Substitutions in a minibinder against a phage tail assembly protein

The target was a phage tail assembly protein from Microbacteriaceae.

Target sequence, possibly a single domain: MMEKFHHTLPDGFELVLPRFENVSIGTIRKTRKLSGLDQTFTLLESVMTDEQLEHLDELDKTQFNDLMMAWKDGSDIDLGESTASSTS

Starting binder sequence: SIMERMEELQEQIIAAAENGDYARAYRLIEELKRTKRRGERRLRRLKRRLRRLRRRRENPALQEELQDEIDDLQMILFSVWLLLEIIAAAMQ

A model of the two together, with the target as the first chain:
């Protein structure tokens, strides 16, 4: 599997992030005293470039949630897990 | 509200963990998991209702209100999932 998560934003920009399971514990620990949107955005700002953040800032809430769900689902990269559930 | 309860539980879990009260944190985590499931059921109901209204092209104001609630609930549910993943990693 590629080590990166790829998502095409509504404006056509190809967003590339580390897969969630590859985000460092140090990065995640920075958010541990936060909750809700503060935690989410602090994490994103830690893994995104300024250019990526400019494109992120153009999303509406629905588009943002679509991205977050895709990142969460894409971070569950065990394609064998889905197949194993079917075959085992 | 379910959203308010999830936010409240997240703050309480963080505080309990910072204070070393892991027994309390564990109990609060179990309650957060239950409340998360309630939130997920509500999210599915809201999405079904919105789909019906859009298909019938009815009640544009209500469609906007439902989309706003769906968006807010989805954001909170994601943050809850993130907190639970952080806690699972830290408590292993």
């Amino acid at each position: 599997m590629m080590e990166k998560f790829h998502h095409t934003l509504p404006d056509g920009f190809e967003l590339v992030l580390p897969r969630f399971e590859n985000v460092s514990i140090g990065t995640i620990r920075k958010t541990r005293k936060l909750s809700g949107l503060d935690q989410t955005f602090t994490l994103l700002e830690s893994v995104m470039t300024d250019e990526q953040l400019e494109h992120l800032d153009e999303l509406d809430k629905t588009q943002f949630n679509d991205l977050m769900m895709a990142w969460k689902d894409g971070s569950d990269i065990d394609l064998g897990e889905s197949t194993a559930s079917s075959t085992s | 509200s379910i959203m308010e309860r999830m936010e409240e539980l997240q703050e309480q879990i963080i505080a309990a963990a910072e204070n070393g009260d892991y027994a309390r944190a564990y109990r609060l985590i179990e309650e957060l998991k239950r409340t998360k499931r309630r939130g997920e059921r509500r999210l599915r109901r809201l999405k079904r209702r919105l789909r019906r209204l859009r298909r019938r092209r009815e009640n544009p104001a209500l469609q906007e209100e439902l989309q706003d609630e769906i968006d807010d609930l989805q954001m909170i549910l994601f943050s809850v999932w993130l907190l639970l993943e952080i806690i699972a990693a830290a408590m292993q």

All complexes were computer models, and the binding outcomes drawn from them were predicted, not measured.

1. The first mutant combined the binder substitutions F78W and L82A, and the predicted effect was negative. In the parent, F78 lay against target T40, M68 and K72, and L82 against target F20, Q39 and L43. The mutant could not be placed reliably. Tryptophan may have crowded its site, or alanine may have left a gap.

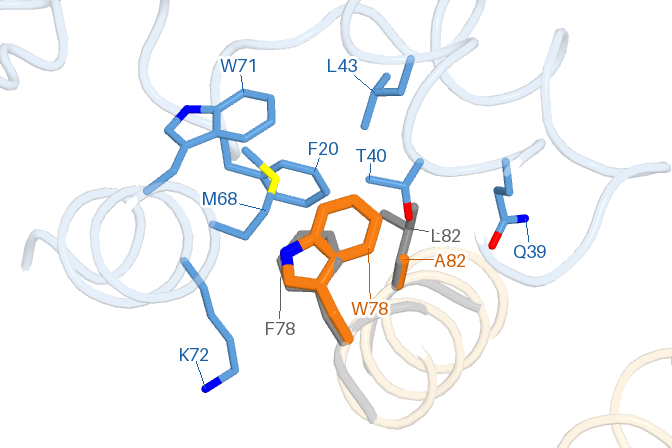
F78W and L82A overlaid on the parent pose near target F20, L43 and M68, with old side chains gray, new ones orange and target residues blue. In every panel, a dashed line is a polar contact in that particular model; some don't hold up in repeat predictions, and the text doesn't count them.

2. D71L with M75G also had a negative predicted effect. Binder D71 had touched target K61 and T62, with a hydrogen bond to T62 and a backbone hydrogen bond to N65, while M75 rested on target L37, K61 and F64. No dependable binding mode emerged. Leucine cannot form side-chain hydrogen bonds, and glycine removes packing surface and destabilizes helices, so either could have contributed.

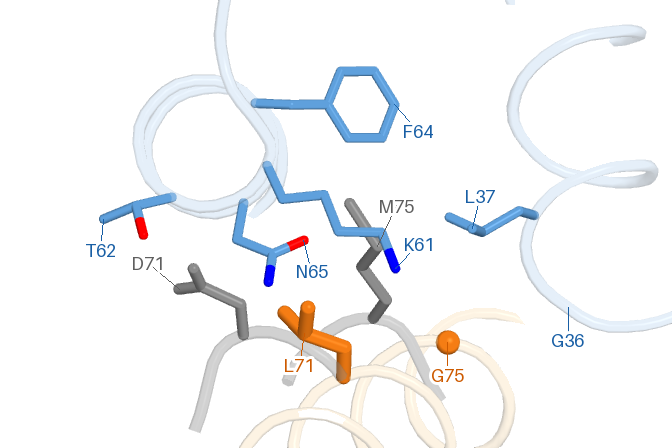
D71L and M75G beside target L37, K61, T62 and F64.

3. For M75E with W81Q, the predicted effect was strongly negative. Glutamate put a charge where methionine had met the nonpolar target residues L37 and F64, and glutamine replaced the rings that had covered target F20 and K72. The complex was uncertain, but lost hydrophobic contact at one or both sites was a plausible cause.

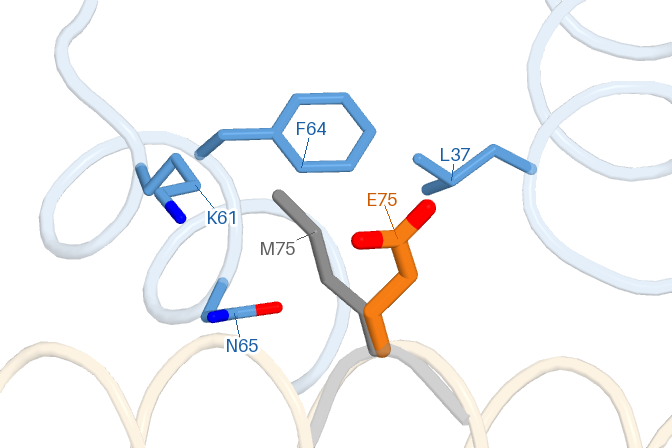
M75E overlaid on the parent pose near target L37, K61 and F64.

4. The single substitution D71Y was negative in the prediction. Its new contacts could not be established. Tyrosine gave up a short acidic side chain that had hydrogen-bonded to target T62 beside the positively charged K61, suggesting that this polar site suited aspartate better than a bulky ring.

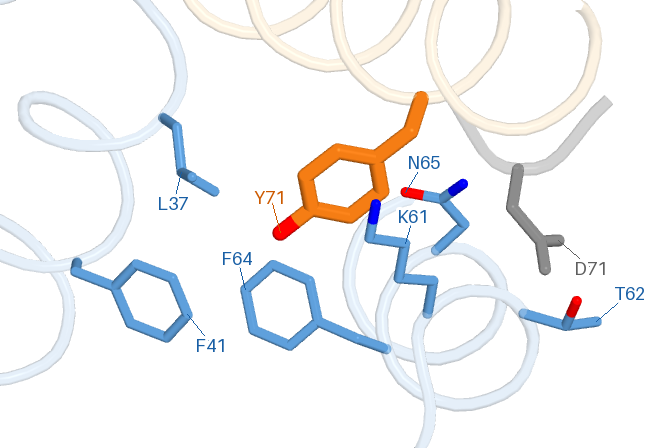
D71Y with target K61, T62 and N65.

5. F78L alone gave a negative predicted effect. Leucine kept the hydrophobic character but lacked the ring that had met target T40, M68 and K72. This parent may have depended on those contacts, although the mutant's placement was too uncertain to confirm it.

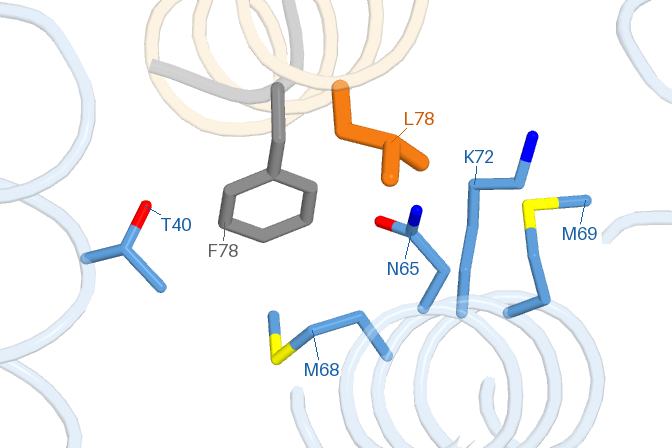
F78L with target T40, M68 and K72.

6. A90L had a strongly positive predicted effect, and this mutant became the parent. Alanine, near the end of the binder's third helix, had made no consistent contact, whereas leucine reached target I28, R29 and R32. Binder F78 also gained contact with target W71. The larger side chain probably extended the hydrophobic interface over the isoleucine and the aliphatic stems of the arginines.

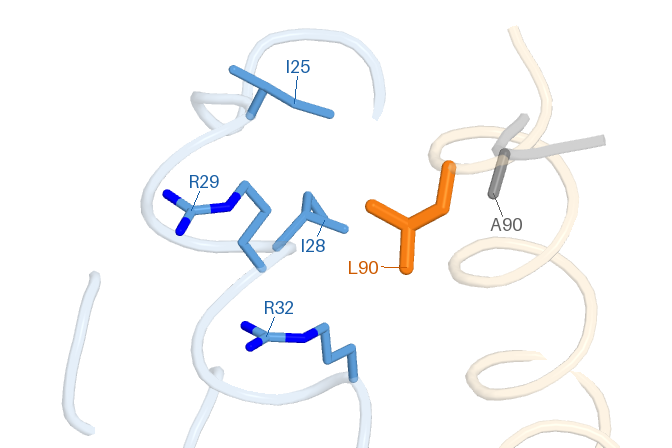
A90L with target I28, R29 and R32.

7. Pairing Q74H with M75Q produced a strongly negative predicted effect. Binder Q74 had rested against target N65, and M75 against target L37, K61 and F64; the mutant had no well-defined position. Every replacement of M75 so far had made it less hydrophobic and lost ground, but each came with a second substitution, so its share was unresolved.

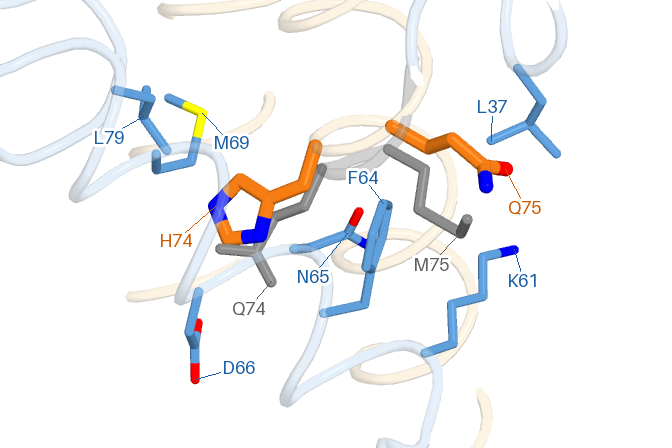
Q74H and M75Q near target L37, K61, F64 and N65.

8. The predicted effect of W81K was strongly negative. Tryptophan had lain against target F20 and K72, and no trustworthy arrangement was found with lysine. A flexible, charged chain would presumably cover F20 poorly and might repel K72.

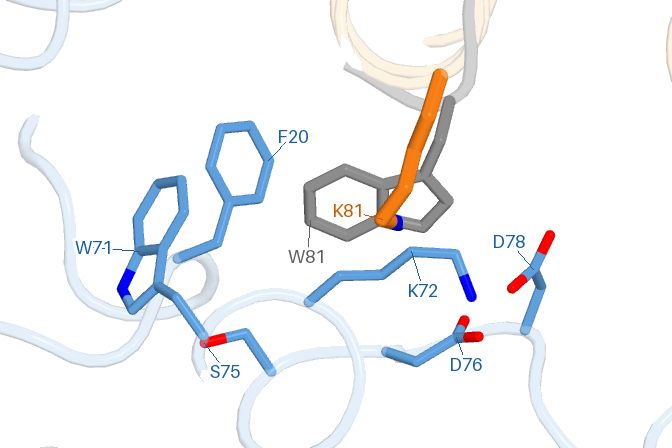
W81K overlaid on the parent pose near target F20 and K72.

9. I14V, in the binder's first helix, was predicted to have a positive effect and was carried forward. Both isoleucine and the smaller valine touched target K33, so the contacts did not explain the gain.

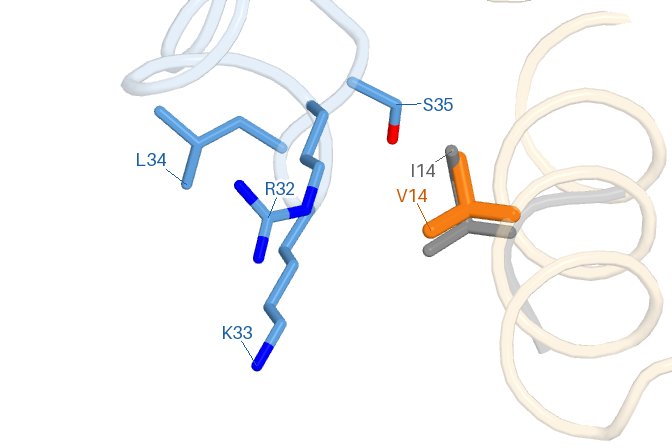
I14V beside target R32, K33, L34 and S35.

10. Q74W and I86H together had a large negative predicted effect. In the parent, Q74 met target N65, and I86 sat against target F20, I28 and Q39. The mutant's binding mode was unresolved. Histidine may have been too polar for a largely hydrophobic site, or tryptophan too bulky beside N65.

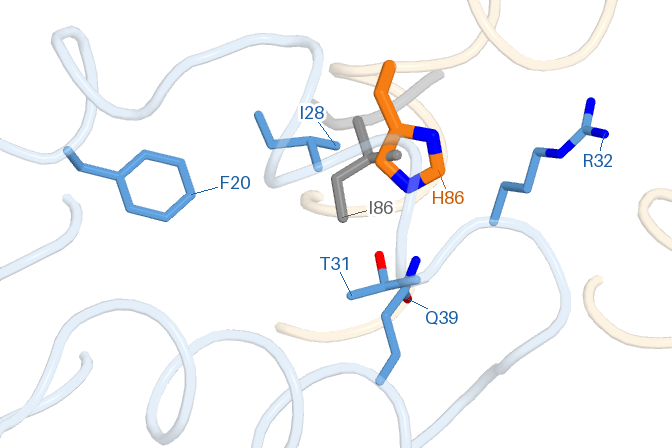
I86H with target F20, I28 and Q39.

11. The binder substitutions E11K and L43V gave a positive predicted effect, and both were retained. Position 11 only grazed target S35 before and after, and position 43, in the second helix, had no persistent contact in either form. Binder Q67 lost its hydrogen bond to target T62. None of this accounted for the improvement.

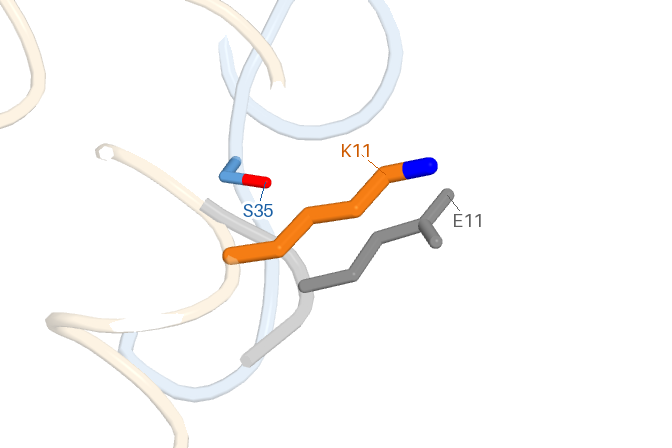
E11K beside target S35.

12. For Q10N with L82H, the prediction was strongly negative. Binder Q10 had touched target S35 and hydrogen-bonded to the backbone of G36, while L82 nestled among target F20, Q39, T40 and L43. The mutant gave no reliable complex. The shorter asparagine may have fallen short of the loop, and histidine may have been poorly suited to burial.

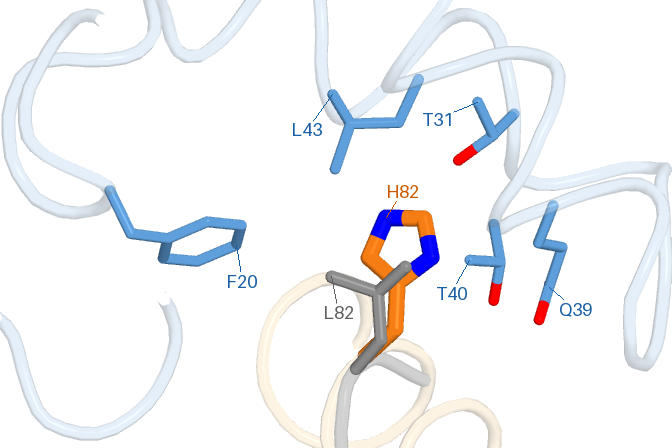
L82H among target F20, Q39, T40 and L43.

13. W81Y had a strongly negative predicted effect. Tyrosine kept the contact with target K72 but lost the one with F20. Together with W81K, this suggested that the site needed the broad double ring of tryptophan to span both residues, and that aromatic character alone was insufficient.

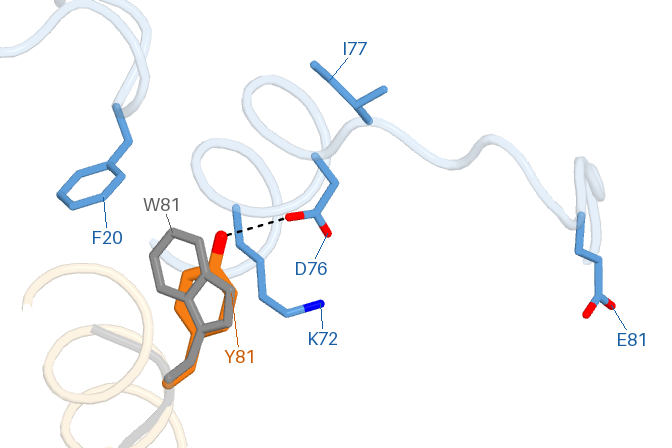
W81Y with target F20 and K72.

14. F78L was made again on the current parent, where its predicted effect was roughly neutral, and F78 was kept. Leucine still touched target M68 but exchanged T40, W71 and K72 for N65 and M69. Binder L83 gained contact with target S35, while L82 lost target Q39. The contrast with mutant 5 suggested that the intervening substitutions had made the ring less critical.

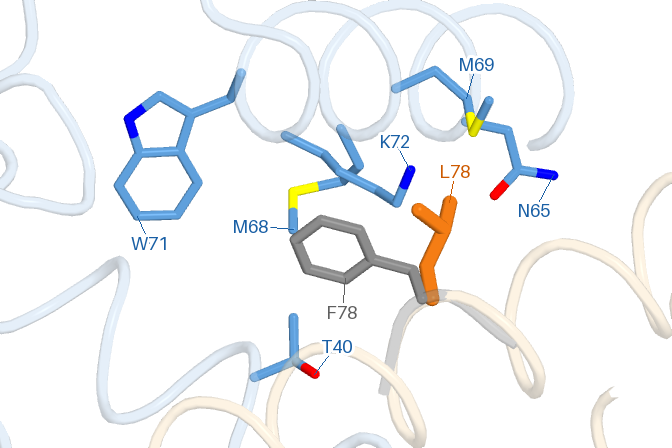
F78L near target N65, M68, M69 and W71.

15. R37T left the prediction essentially unchanged and was not retained. Neither arginine nor threonine at this position in the binder's second helix engaged the target consistently, which probably explained the tolerance.

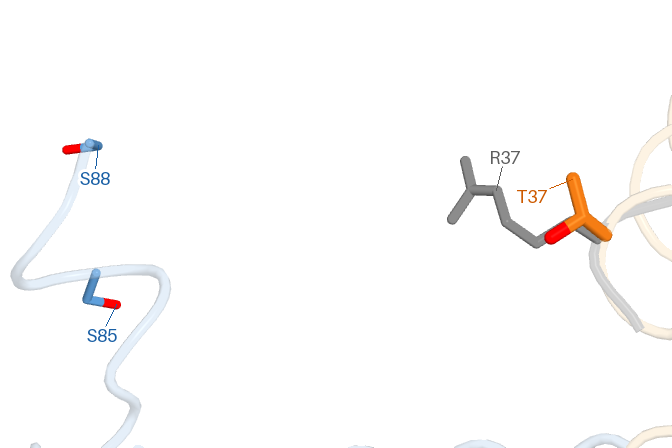
R37T with target S85 and S88.

16. I87K with A89I had a positive predicted effect, and both were kept. Binder I87 had lacked a stable contact, whereas lysine hydrogen-bonded to the backbone of target R32. A89 had only brushed target I25 and I28, whereas isoleucine lay against F20. Elsewhere, binder E18 gained a salt bridge to target R32 and L83 reached target S35, while L82 lost target L43 and L90 lost target R29. The new polar bonds, the added cover over F20, or both may have supplied the gain.

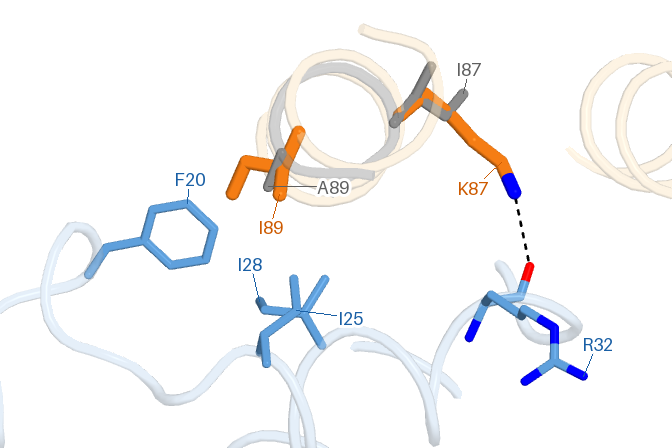
I87K and A89I with target F20, I25, I28 and R32.

Mutant 16 was the best design overall, with predicted binding far better than that of the starting sequence. It carried E11K, I14V, L43V, I87K, A89I and A90L.

Final binder sequence: SIMERMEELQKQIVAAAENGDYARAYRLIEELKRTKRRGERRVRRLKRRLRRLRRRRENPALQEELQDEIDDLQMILFSVWLLLEIKAILMQ

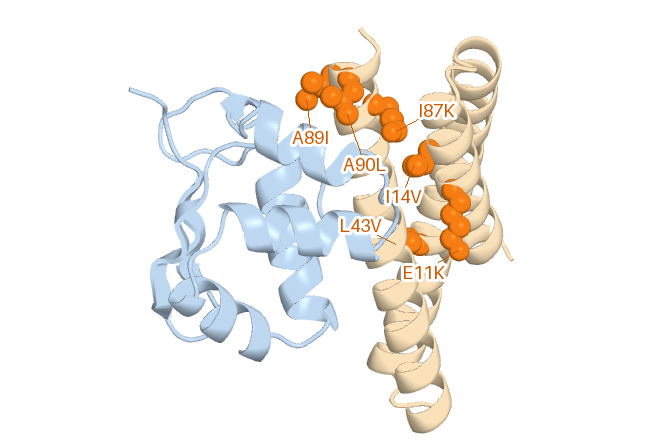
The final complex, with the target pale blue, the binder pale orange and side chains that differ from the start as orange spheres.

The predictions favored a long hydrophobic face on the binder's third helix. The clearest preferences were tryptophan at 81, spanning target F20 and K72, and leucine over alanine at 90, against target I28 and R32. Nonpolar M75, L82, I86 and I89 completed this face, although their support came only from double mutants. Phenylalanine was the safer residue at 78, since leucine was tolerated in only one of two backgrounds.

Around this face, the favored design placed acidic D71 and D72 by target K61, Q74 by target N65, and a hydrogen-bond donor, K87, at the backbone of target R32. From the first helix, Q10, V14 and E18 engaged target R32 and the loop that follows it. The predictions argued against lysine or tyrosine at 81 and a bulky ring at 71, and, less conclusively, against very small or polar residues at 75 and 82 and histidine at 86.